Antibody variants against an actinomycete phosphopantetheine-binding protein

The target was a phosphopantetheine-binding protein, or one domain of it, from Actinomycetes.

Target sequence: MADDSSQVSSDGELADRVARIWRDVLNAHDRSAQATFFDLGGQSIAAVRIAGRVEDELGIQVDVGMLFEDSDLDGFTRHVRAMAGQSDAPAAGA

Starting antibody Fv, with its heavy chain (HC) and light chain (LC) each numbered sequentially: VH: QVQLVQSGAEVKKPGASVKVSCKAFGYIFSDYAMHWVRQAPGQGLEWVGWIVAYNGKTRYAQKFQGRVTMTRDTSISTAYMELSRLRSDDTAVYYCARFVLTLKKSQHSWGQGTMVTVSS VL: DIQMTQSPSSVSASVGDRVTIACQASQYLFIYLNWYQQRPGKAPQLLIYKASTLQSGVPSRFSGSGSGTDFTLTINSLQPEDFATYYCQQLLGDSVTFGGGTKLEIK

The two are predicted to dock like this:
């Protein structure tokens, strides 16, 4: 497993898991990574499902409202990383 | 602790512009959006818009399209709202606010408010 | 654009009374509805989030209920400090919407 014993093994692993959740909920497996939440038909049910799966599978609480800022997958992944740092207490640093 | 500190009260004439600032403390400014909400005397809360701190993307309420501009300076953790072509019904307290909604909890912080008076 | 309809717009009540305030959303919110209290001259303060979860420090005489599109704030046994204006709020759209407010006045 990971050398650092973090809840999340690595940055690349986090991004891959977030991408799977995003693509699964938005039915976007064959869509551009640049397609935004609204481009992919996102709405309140999808936003709650994405946030729910991120919390259940990754242990990270995310801002549901951020999905309505109409980010793409990279923007959402950035947000999940930021929230992961906060859930580790302020001094996580990784 | 999250704290949002706004610029001081403004008195303006109709047709002028006003720019209100909101300096953020106690969180990583670039990780969140900043919202602006106003309240005319004796009236309800009215959302003006949001700005995403890291990239500057904005969304404005339809009522303010064409008259509001939101910006930010991430180097000093400060958001700005500028409202142009002021008229008397723009007299209000303008709040900046951080709204965070997770499935477990909410984290909401408000600035102290900035009174903007537009007098004929 | 989620519309929030709040009722009543005002209510007169006495200390010790029970008051109920309603909020209806034009779109499904699940439980993601907040209630704010605002005293004159002050910024709004979060009372309840996720429809029914009390913010830290909020007295237990406040309660919230509902899901989907219909939500209720109840204040049991009103105290003098409860005379204020109450707003519902949603954050599940690309904009933030507040109800029109309910002014709670002493009878």
């Amino acid at each position: 497993m990971a050398d650092d014993s973090s809840q999340v093994s690595s940055d690349g692993e986090l991004a891959d898991r977030v991408a799977r959740i995003w693509r699964d909920v938005l039915n976007a497996h064959d869509r551009s990574a640049q397609a935004t939440f609204f481009d992919l038909g996102g709405q309140s049910i999808a936003a709650v499902r994405i946030a729910g799966r991120v919390e259940d599978e990754l242990g990270i609480q995310v801002d549901v409202g951020m999905l309505f800022e109409d980010s793409d997958l990279d923007g959402f992944t950035r947000h999940v990383r930021a929230m992961a740092g906060q859930s580790d207490a302020p001094a996580a640093g990784a | 602790q999250v704290q949002l500190v706004q610029s001081g009260a403004e008195v303006k004439k109709p047709g002028a512009s006003v720019k209100v600032s909101c300096k953020a403390f106690g969180y990583i400014f670039s990780d969140y959006a900043m919202h602006w909400v106003r309240q005319a005397p004796g009236q309800g809360l009215e959302w003006v818009g949001w700005i995403v701190a890291y990239n500057g993307k904005t969304r404005y309420a339809q009522k303010f399209q064409g008259r509001v501009t939101m910006t930010r300076d991430t180097s000093i953790s400060t958001a700005y709202m500028e409202l142009s072509r002021l008229r008397s019904d723009d007299t209000a307290v303008y709040y900046c606010a951080r709204f965070v909604l997770t499935l477990k909890k909410s984290q909401h912080s408000w600035g102290q408010g900035t009174m903007v008076t537009v007098s004929s | 654009d989620i519309q929030m309809t709040q009722s009543p717009s005002s209510v007169s009540a006495s200390v010790g009374d029970r008051v109920t305030i309603a909020c209806q959303a034009s779109q499904y919110l699940f439980i993601y509805l907040n209630w704010y209290q605002q005293r004159p001259g002050k910024a709004p303060q979060l009372l309840i989030y996720k429809a029914s979860t009390l913010q830290s420090g909020v007295p237990s005489r406040f309660s919230g209920s509902g899901s989907g599109t219909d939500f209720t704030l109840t204040i049991n046994s009103l105290q003098p400090e409860d005379f204020a204006t109450y707003y519902c709020q949603q954050l599940l759209g690309d904009s933030v919407t507040f109800g029109g407010g309910t002014k709670l006045e002493i009878k």

All structures and binding outcomes described here were computed predictions, and none was measured in an experiment.

1. The first variant had isoleucine in place of HC Leu101, a CDR-H3 residue whose backbone hydrogen-bonded to target Asp63 and Val64. It underperformed the starting design in silico by a wide margin and was set aside. No reliable bound arrangement emerged. Isoleucine branches next to the backbone, which may have disturbed the loop shape needed for those bonds.

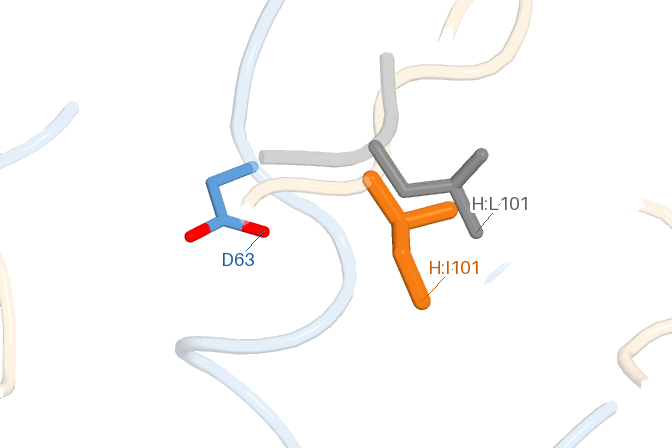
Isoleucine (orange) in place of HC Leu101 (gray), with target Asp63 (blue). Each close-up shows one of several predicted models, with close polar atoms joined by dashes; only those that persist from model to model count as bonds in the text.

2. Isoleucine in place of HC Tyr54 was combined with asparagine in place of HC Lys105. The tyrosine, in CDR-H2, had rested against target Arg78, while the lysine, in CDR-H3, had grazed target Gln61. Predicted affinity was essentially unchanged, and the starting design was retained. Each new residue only brushed the same partner, suggesting that the aromatic packing on Arg78 contributed little.

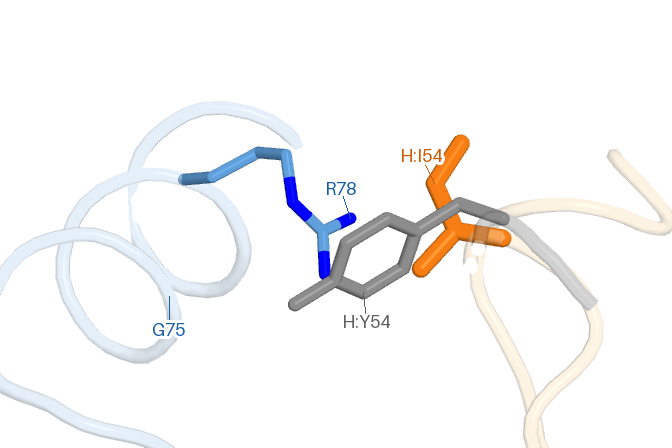
Isoleucine in place of HC Tyr54, with target Gly75 and Arg78.

3. Asparagine was put in place of HC Leu103, which packed from CDR-H3 against target Ala51 and Val64. The modelled interface deteriorated, and the edit was dropped. The antibody could not be placed with confidence, plausibly because a polar amide gives up water with little compensation on such a nonpolar patch.

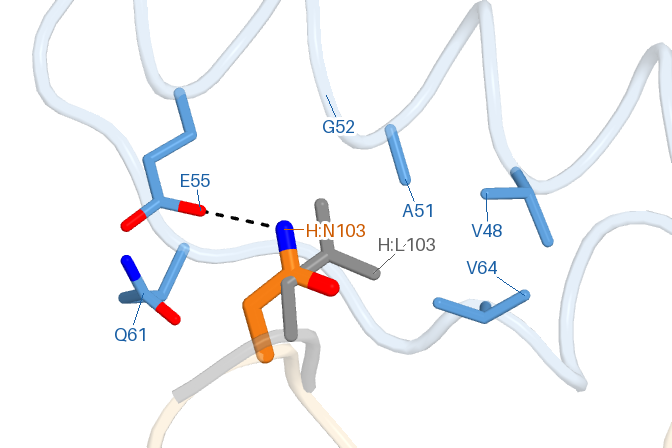
Asparagine in place of HC Leu103, with target residues including Val48, Ala51 and Val64.

4. This variant carried serine in place of HC Ala33, a CDR-H1 residue in marginal contact with target Glu69. It outperformed the starting design in silico and became the best design so far. The serine hydrogen-bonded to Glu69, a small hydroxyl being a natural partner for a carboxylate. That gain apparently outweighed losses elsewhere: HC Lys57 no longer bonded to the backbone of target Asp70, and HC Leu103 no longer packed against target Val64.

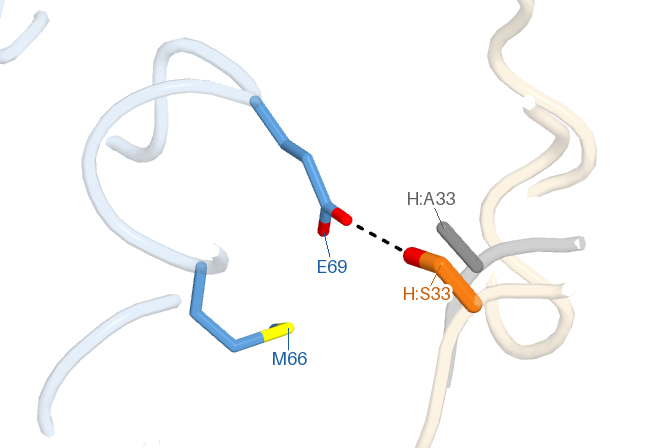
Serine in place of HC Ala33, with target Met66 and Glu69.

5. Tryptophan in place of HC Asp31 came together with aspartate in place of HC Leu101. Asp31, in CDR-H1, had lain against target Ala82, and the Leu101 backbone had bonded to target Asp63 and Val64. Predicted affinity was lower than for variant 4, so neither edit was kept. The tryptophan packed against target Ala82 and Gln86, and HC Leu103 regained Val64. Asp101 preserved the backbone bonds but brought its negative charge close to that of Asp63. Repulsion was a likely cost, although the effects of the two edits could not be separated.

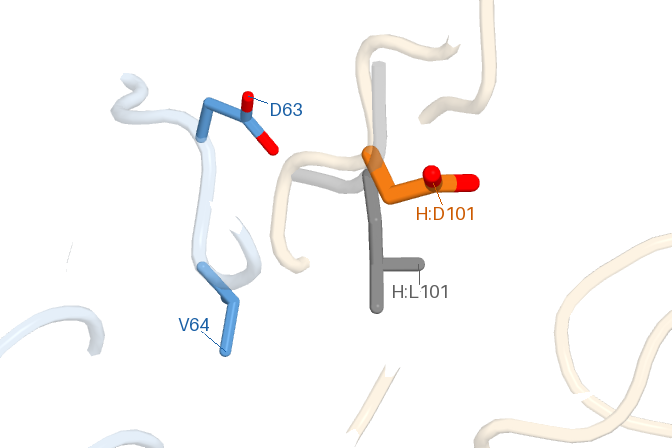
Aspartate in place of HC Leu101, with target Asp63 and Val64.

6. Serine in place of HC Asp31 altered only the residue lying against target Ala82. This variant underperformed in silico and was not carried forward. The packing gave way to a hydrogen bond from the serine's backbone to target His79, apparently a poor exchange. Losing a negative charge near target Arg78, a salt-bridge partner in the starting design, may also have mattered.

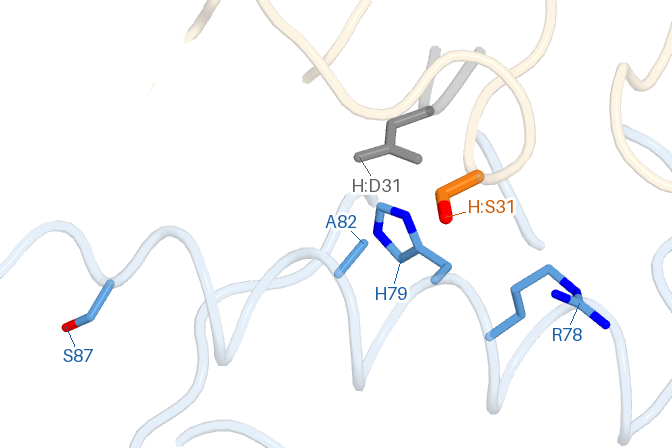
Serine in place of HC Asp31, with target Arg78, His79, Ala82 and Ser87.

7. CDR-L3 received alanine in place of LC Gly93, which skimmed target Phe68, and glycine in place of LC Asp94, which leaned on target Phe38. The result was about level in silico with variant 4, which remained the best design so far. Ala93 lightly touched Phe68, and Gly94 grazed both rings. HC Leu103 and LC Leu92 gained packing against target Val64, while HC Lys104 lost its packing against target Gln61, so gains and losses may have cancelled.

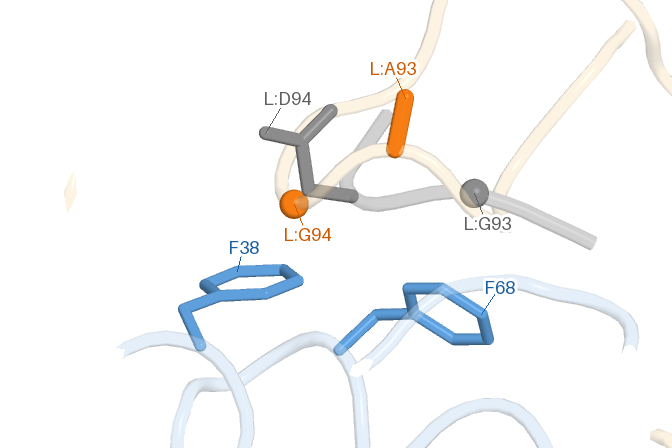
Alanine in place of LC Gly93 and glycine in place of LC Asp94, with target Phe38 and Phe68.

8. Valine was tried in place of HC Phe99, a CDR-H3 residue that only just reached target Asp63. The modelled interface deteriorated sharply, and phenylalanine stayed. Valine made the same faint contact, but HC Lys104 stopped packing against target Gln61. Direct contacts explained little of so large an effect; the ring may have supported the loop from within the antibody.

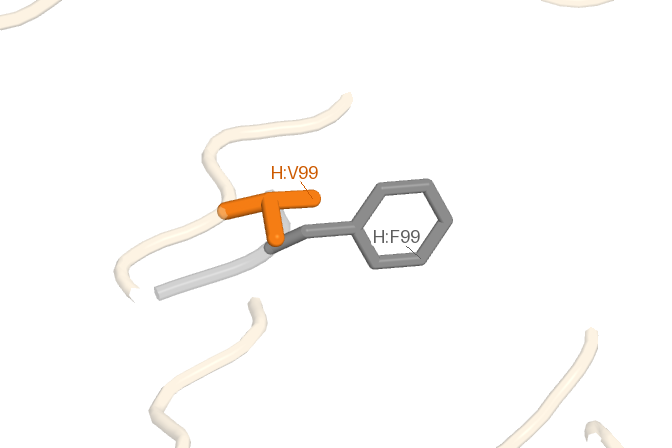
Valine in place of HC Phe99, with no target residue near enough to be drawn.

9. The next edit put tyrosine in place of HC Gln107, a CDR-H3 residue without a persistent target contact. Predicted affinity was much lower, and the edit was discarded. No dependable pose was obtained, leaving no contacts to explain the result. The bulky ring might have forced the loop into another shape.

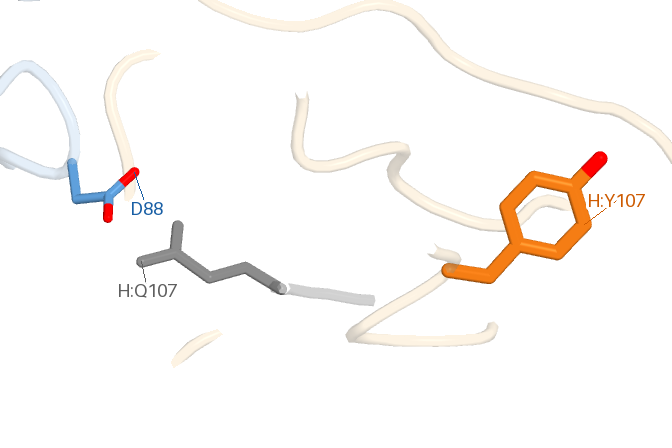
Tyrosine in place of HC Gln107, overlaid on the earlier design's pose, with target Asp88.

10. Aspartate went in place of HC Ser33, the hydrogen-bond partner of target Glu69. The variant heavily underperformed in silico, so serine was retained. The binding geometry was uncertain, but replacing a hydrogen-bond donor with a carboxylate beside a glutamate probably turned attraction into repulsion.

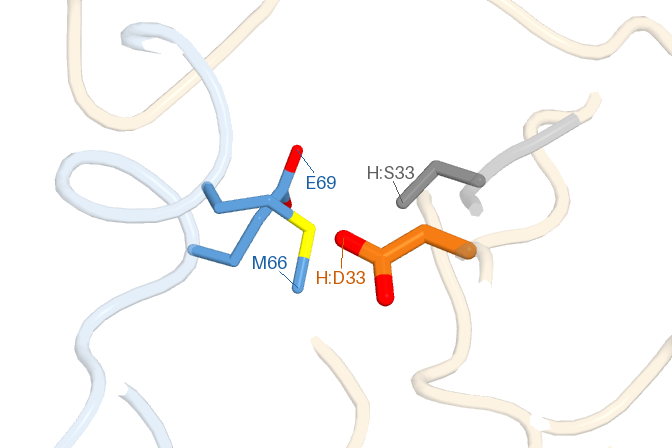
Aspartate in place of HC Ser33, with target Met66 and Glu69.

11. Lysine was introduced in place of HC Leu103, which at this stage sat against target Ala51. Predicted affinity was far lower than for variant 4, and leucine was kept. As with asparagine at this position, the complex had no well-defined pose. Both results suggested that the site called for a nonpolar side chain, and that burying a charge was especially costly.

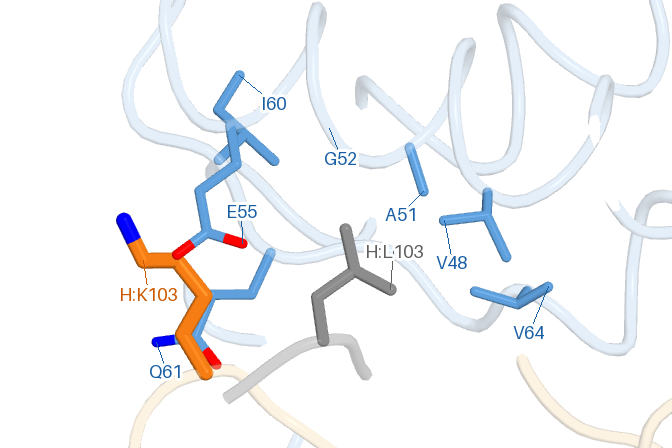
Lysine in place of HC Leu103, overlaid on the earlier design's pose, with target residues including Ala51, Glu55 and Val64.

12. This variant had proline in place of LC Asp94, the residue resting on target Phe38. The modelled interface improved greatly, making this the best design so far, with HC Ser33 carried along. Proline also packed against Phe38, while HC Lys57 recovered its bond to the backbone of target Asp70 and HC Leu103 its contact with target Val64. Glycine here had brought no gain in variant 7, albeit alongside another edit, so removing the charge seemed insufficient. More likely, proline's nonpolar ring suited the aromatic surface and stiffened CDR-L3.

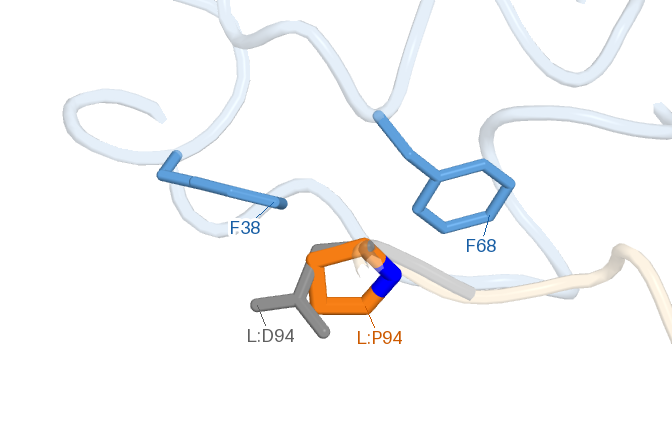
Proline in place of LC Asp94, with target Phe38 and Phe68.

13. CDR-H1 received glutamine in place of HC Ile28 and threonine in place of HC Tyr32. The isoleucine had brushed target Gln86, and the tyrosine had packed against target Met83 and Gln86, hydrogen-bonding to the latter. Relative to variant 12, predicted affinity was much lower, and both edits were dropped. Neither new residue kept a lasting contact. Threonine was probably too short to cover the helix as tyrosine had, though the glutamine could have contributed too.

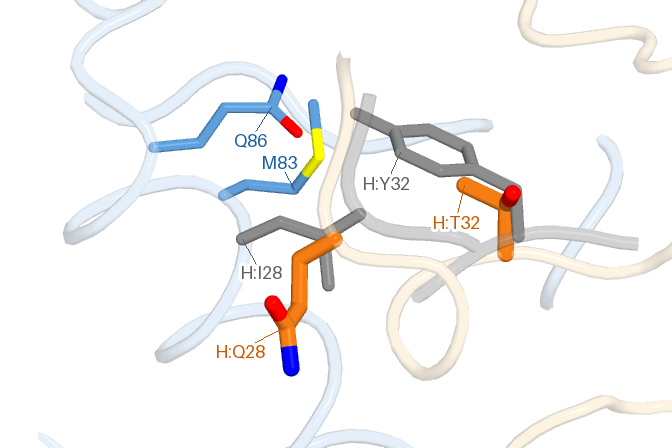
Glutamine in place of HC Ile28 and threonine in place of HC Tyr32, with target Met83 and Gln86.

14. Arginine in place of HC Ser30 was paired with alanine in place of HC His108. The serine, in CDR-H1, had grazed target Arg78; the histidine, in CDR-H3, had made no consistent contact. The pair outperformed variant 12 in silico, and both edits joined the best design so far. Neither new residue steadily touched the target, but HC Leu101 now packed against target Val64. An indirect adjustment of the loops was plausible, and neither edit could be credited alone.

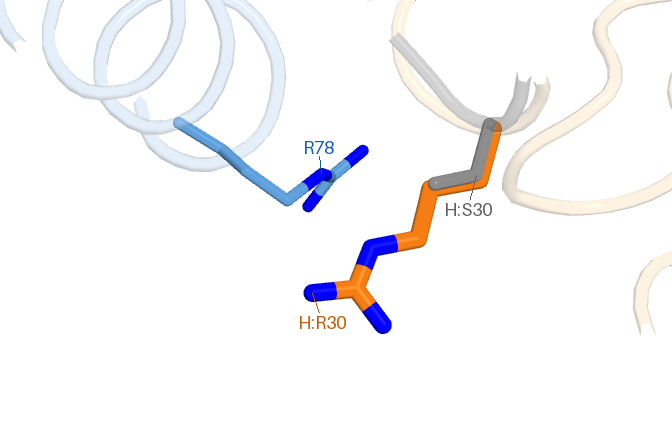
Arginine in place of HC Ser30, with target Arg78.

15. Isoleucine was put in place of HC Lys105, which by now had no stable contact with the target. The modelled interface neither improved nor deteriorated appreciably, so variant 14 stood. Isoleucine made only glancing contact with target Gln61. Together with the asparagine of variant 2, this suggested a peripheral position tolerant of varied chemistry.

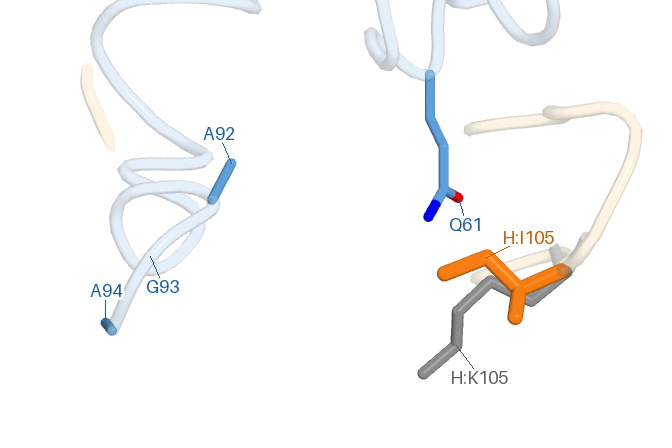
Isoleucine in place of HC Lys105, with target Gln61, Ala92, Gly93 and Ala94.

16. Histidine was tried in place of HC Val100, which packed from CDR-H3 against target Asp63. Predicted affinity was far lower, and valine was kept. Histidine retained the packing and added a hydrogen bond to Asp63, but HC Leu101 lost both its backbone bond to Asp63 and its packing against target Val64. The larger side chain seemingly made its own bond at the expense of a neighbour's more valuable contacts.

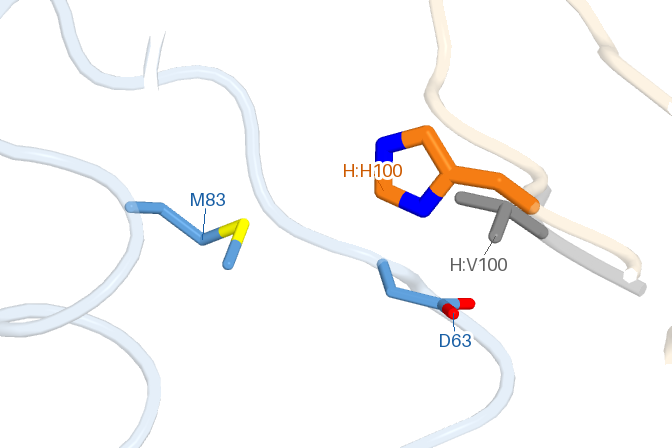
Histidine in place of HC Val100, with target Asp63 and Met83.

The best design overall was variant 14, which carried HC Arg30, HC Ser33, HC Ala108 and LC Pro94. It far outperformed the starting design in silico, and its interface was predicted with confidence.

Final sequence: VH: QVQLVQSGAEVKKPGASVKVSCKAFGYIFRDYSMHWVRQAPGQGLEWVGWIVAYNGKTRYAQKFQGRVTMTRDTSISTAYMELSRLRSDDTAVYYCARFVLTLKKSQASWGQGTMVTVSS VL: DIQMTQSPSSVSASVGDRVTIACQASQYLFIYLNWYQQRPGKAPQLLIYKASTLQSGVPSRFSGSGSGTDFTLTINSLQPEDFATYYCQQLLGPSVTFGGGTKLEIK

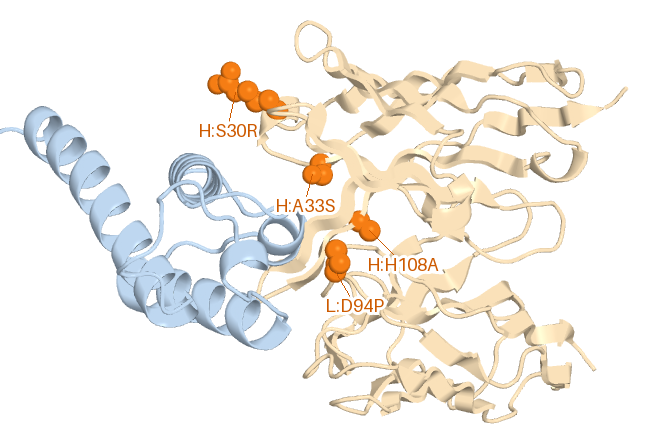
The whole final complex, with the target pale blue, the antibody pale orange and side chains that differ from the start as orange spheres.

Against this target, the predictions favored a CDR-H3 whose backbone bonded to target Asp63 and Val64, with a compact valine at HC 100 and leucine at HC 101. Further along, HC Thr102 lay against target Gln61 and Val62, nonpolar HC Leu103 covered target Ala51, and HC Lys104 formed a salt bridge with target Glu55.

Around that loop, the predictions favored a small hydrogen-bond donor at HC 33 for target Glu69, aspartate at HC 31 beside target Ala82, and probably tyrosine at HC 32 for target Met83 and Gln86. Proline at LC 94 suited target Phe38 and Phe68. HC Trp50 and Val52 against target Glu69, and LC Phe30, Tyr32 and Leu92 along the target helix from Ser44 to Val48, also formed part of the modelled interface but were never varied.

HC 54 and HC 105 appeared tolerant of change. The predictions disfavored acidic residues facing target Glu69 and possibly Asp63, polar or charged residues at HC 103, and branching next to the backbone at HC 101. They also disfavored a larger side chain at HC 100 or 107 and a smaller one at HC 99, suggesting that the shape of CDR-H3 mattered even where it scarcely met the target.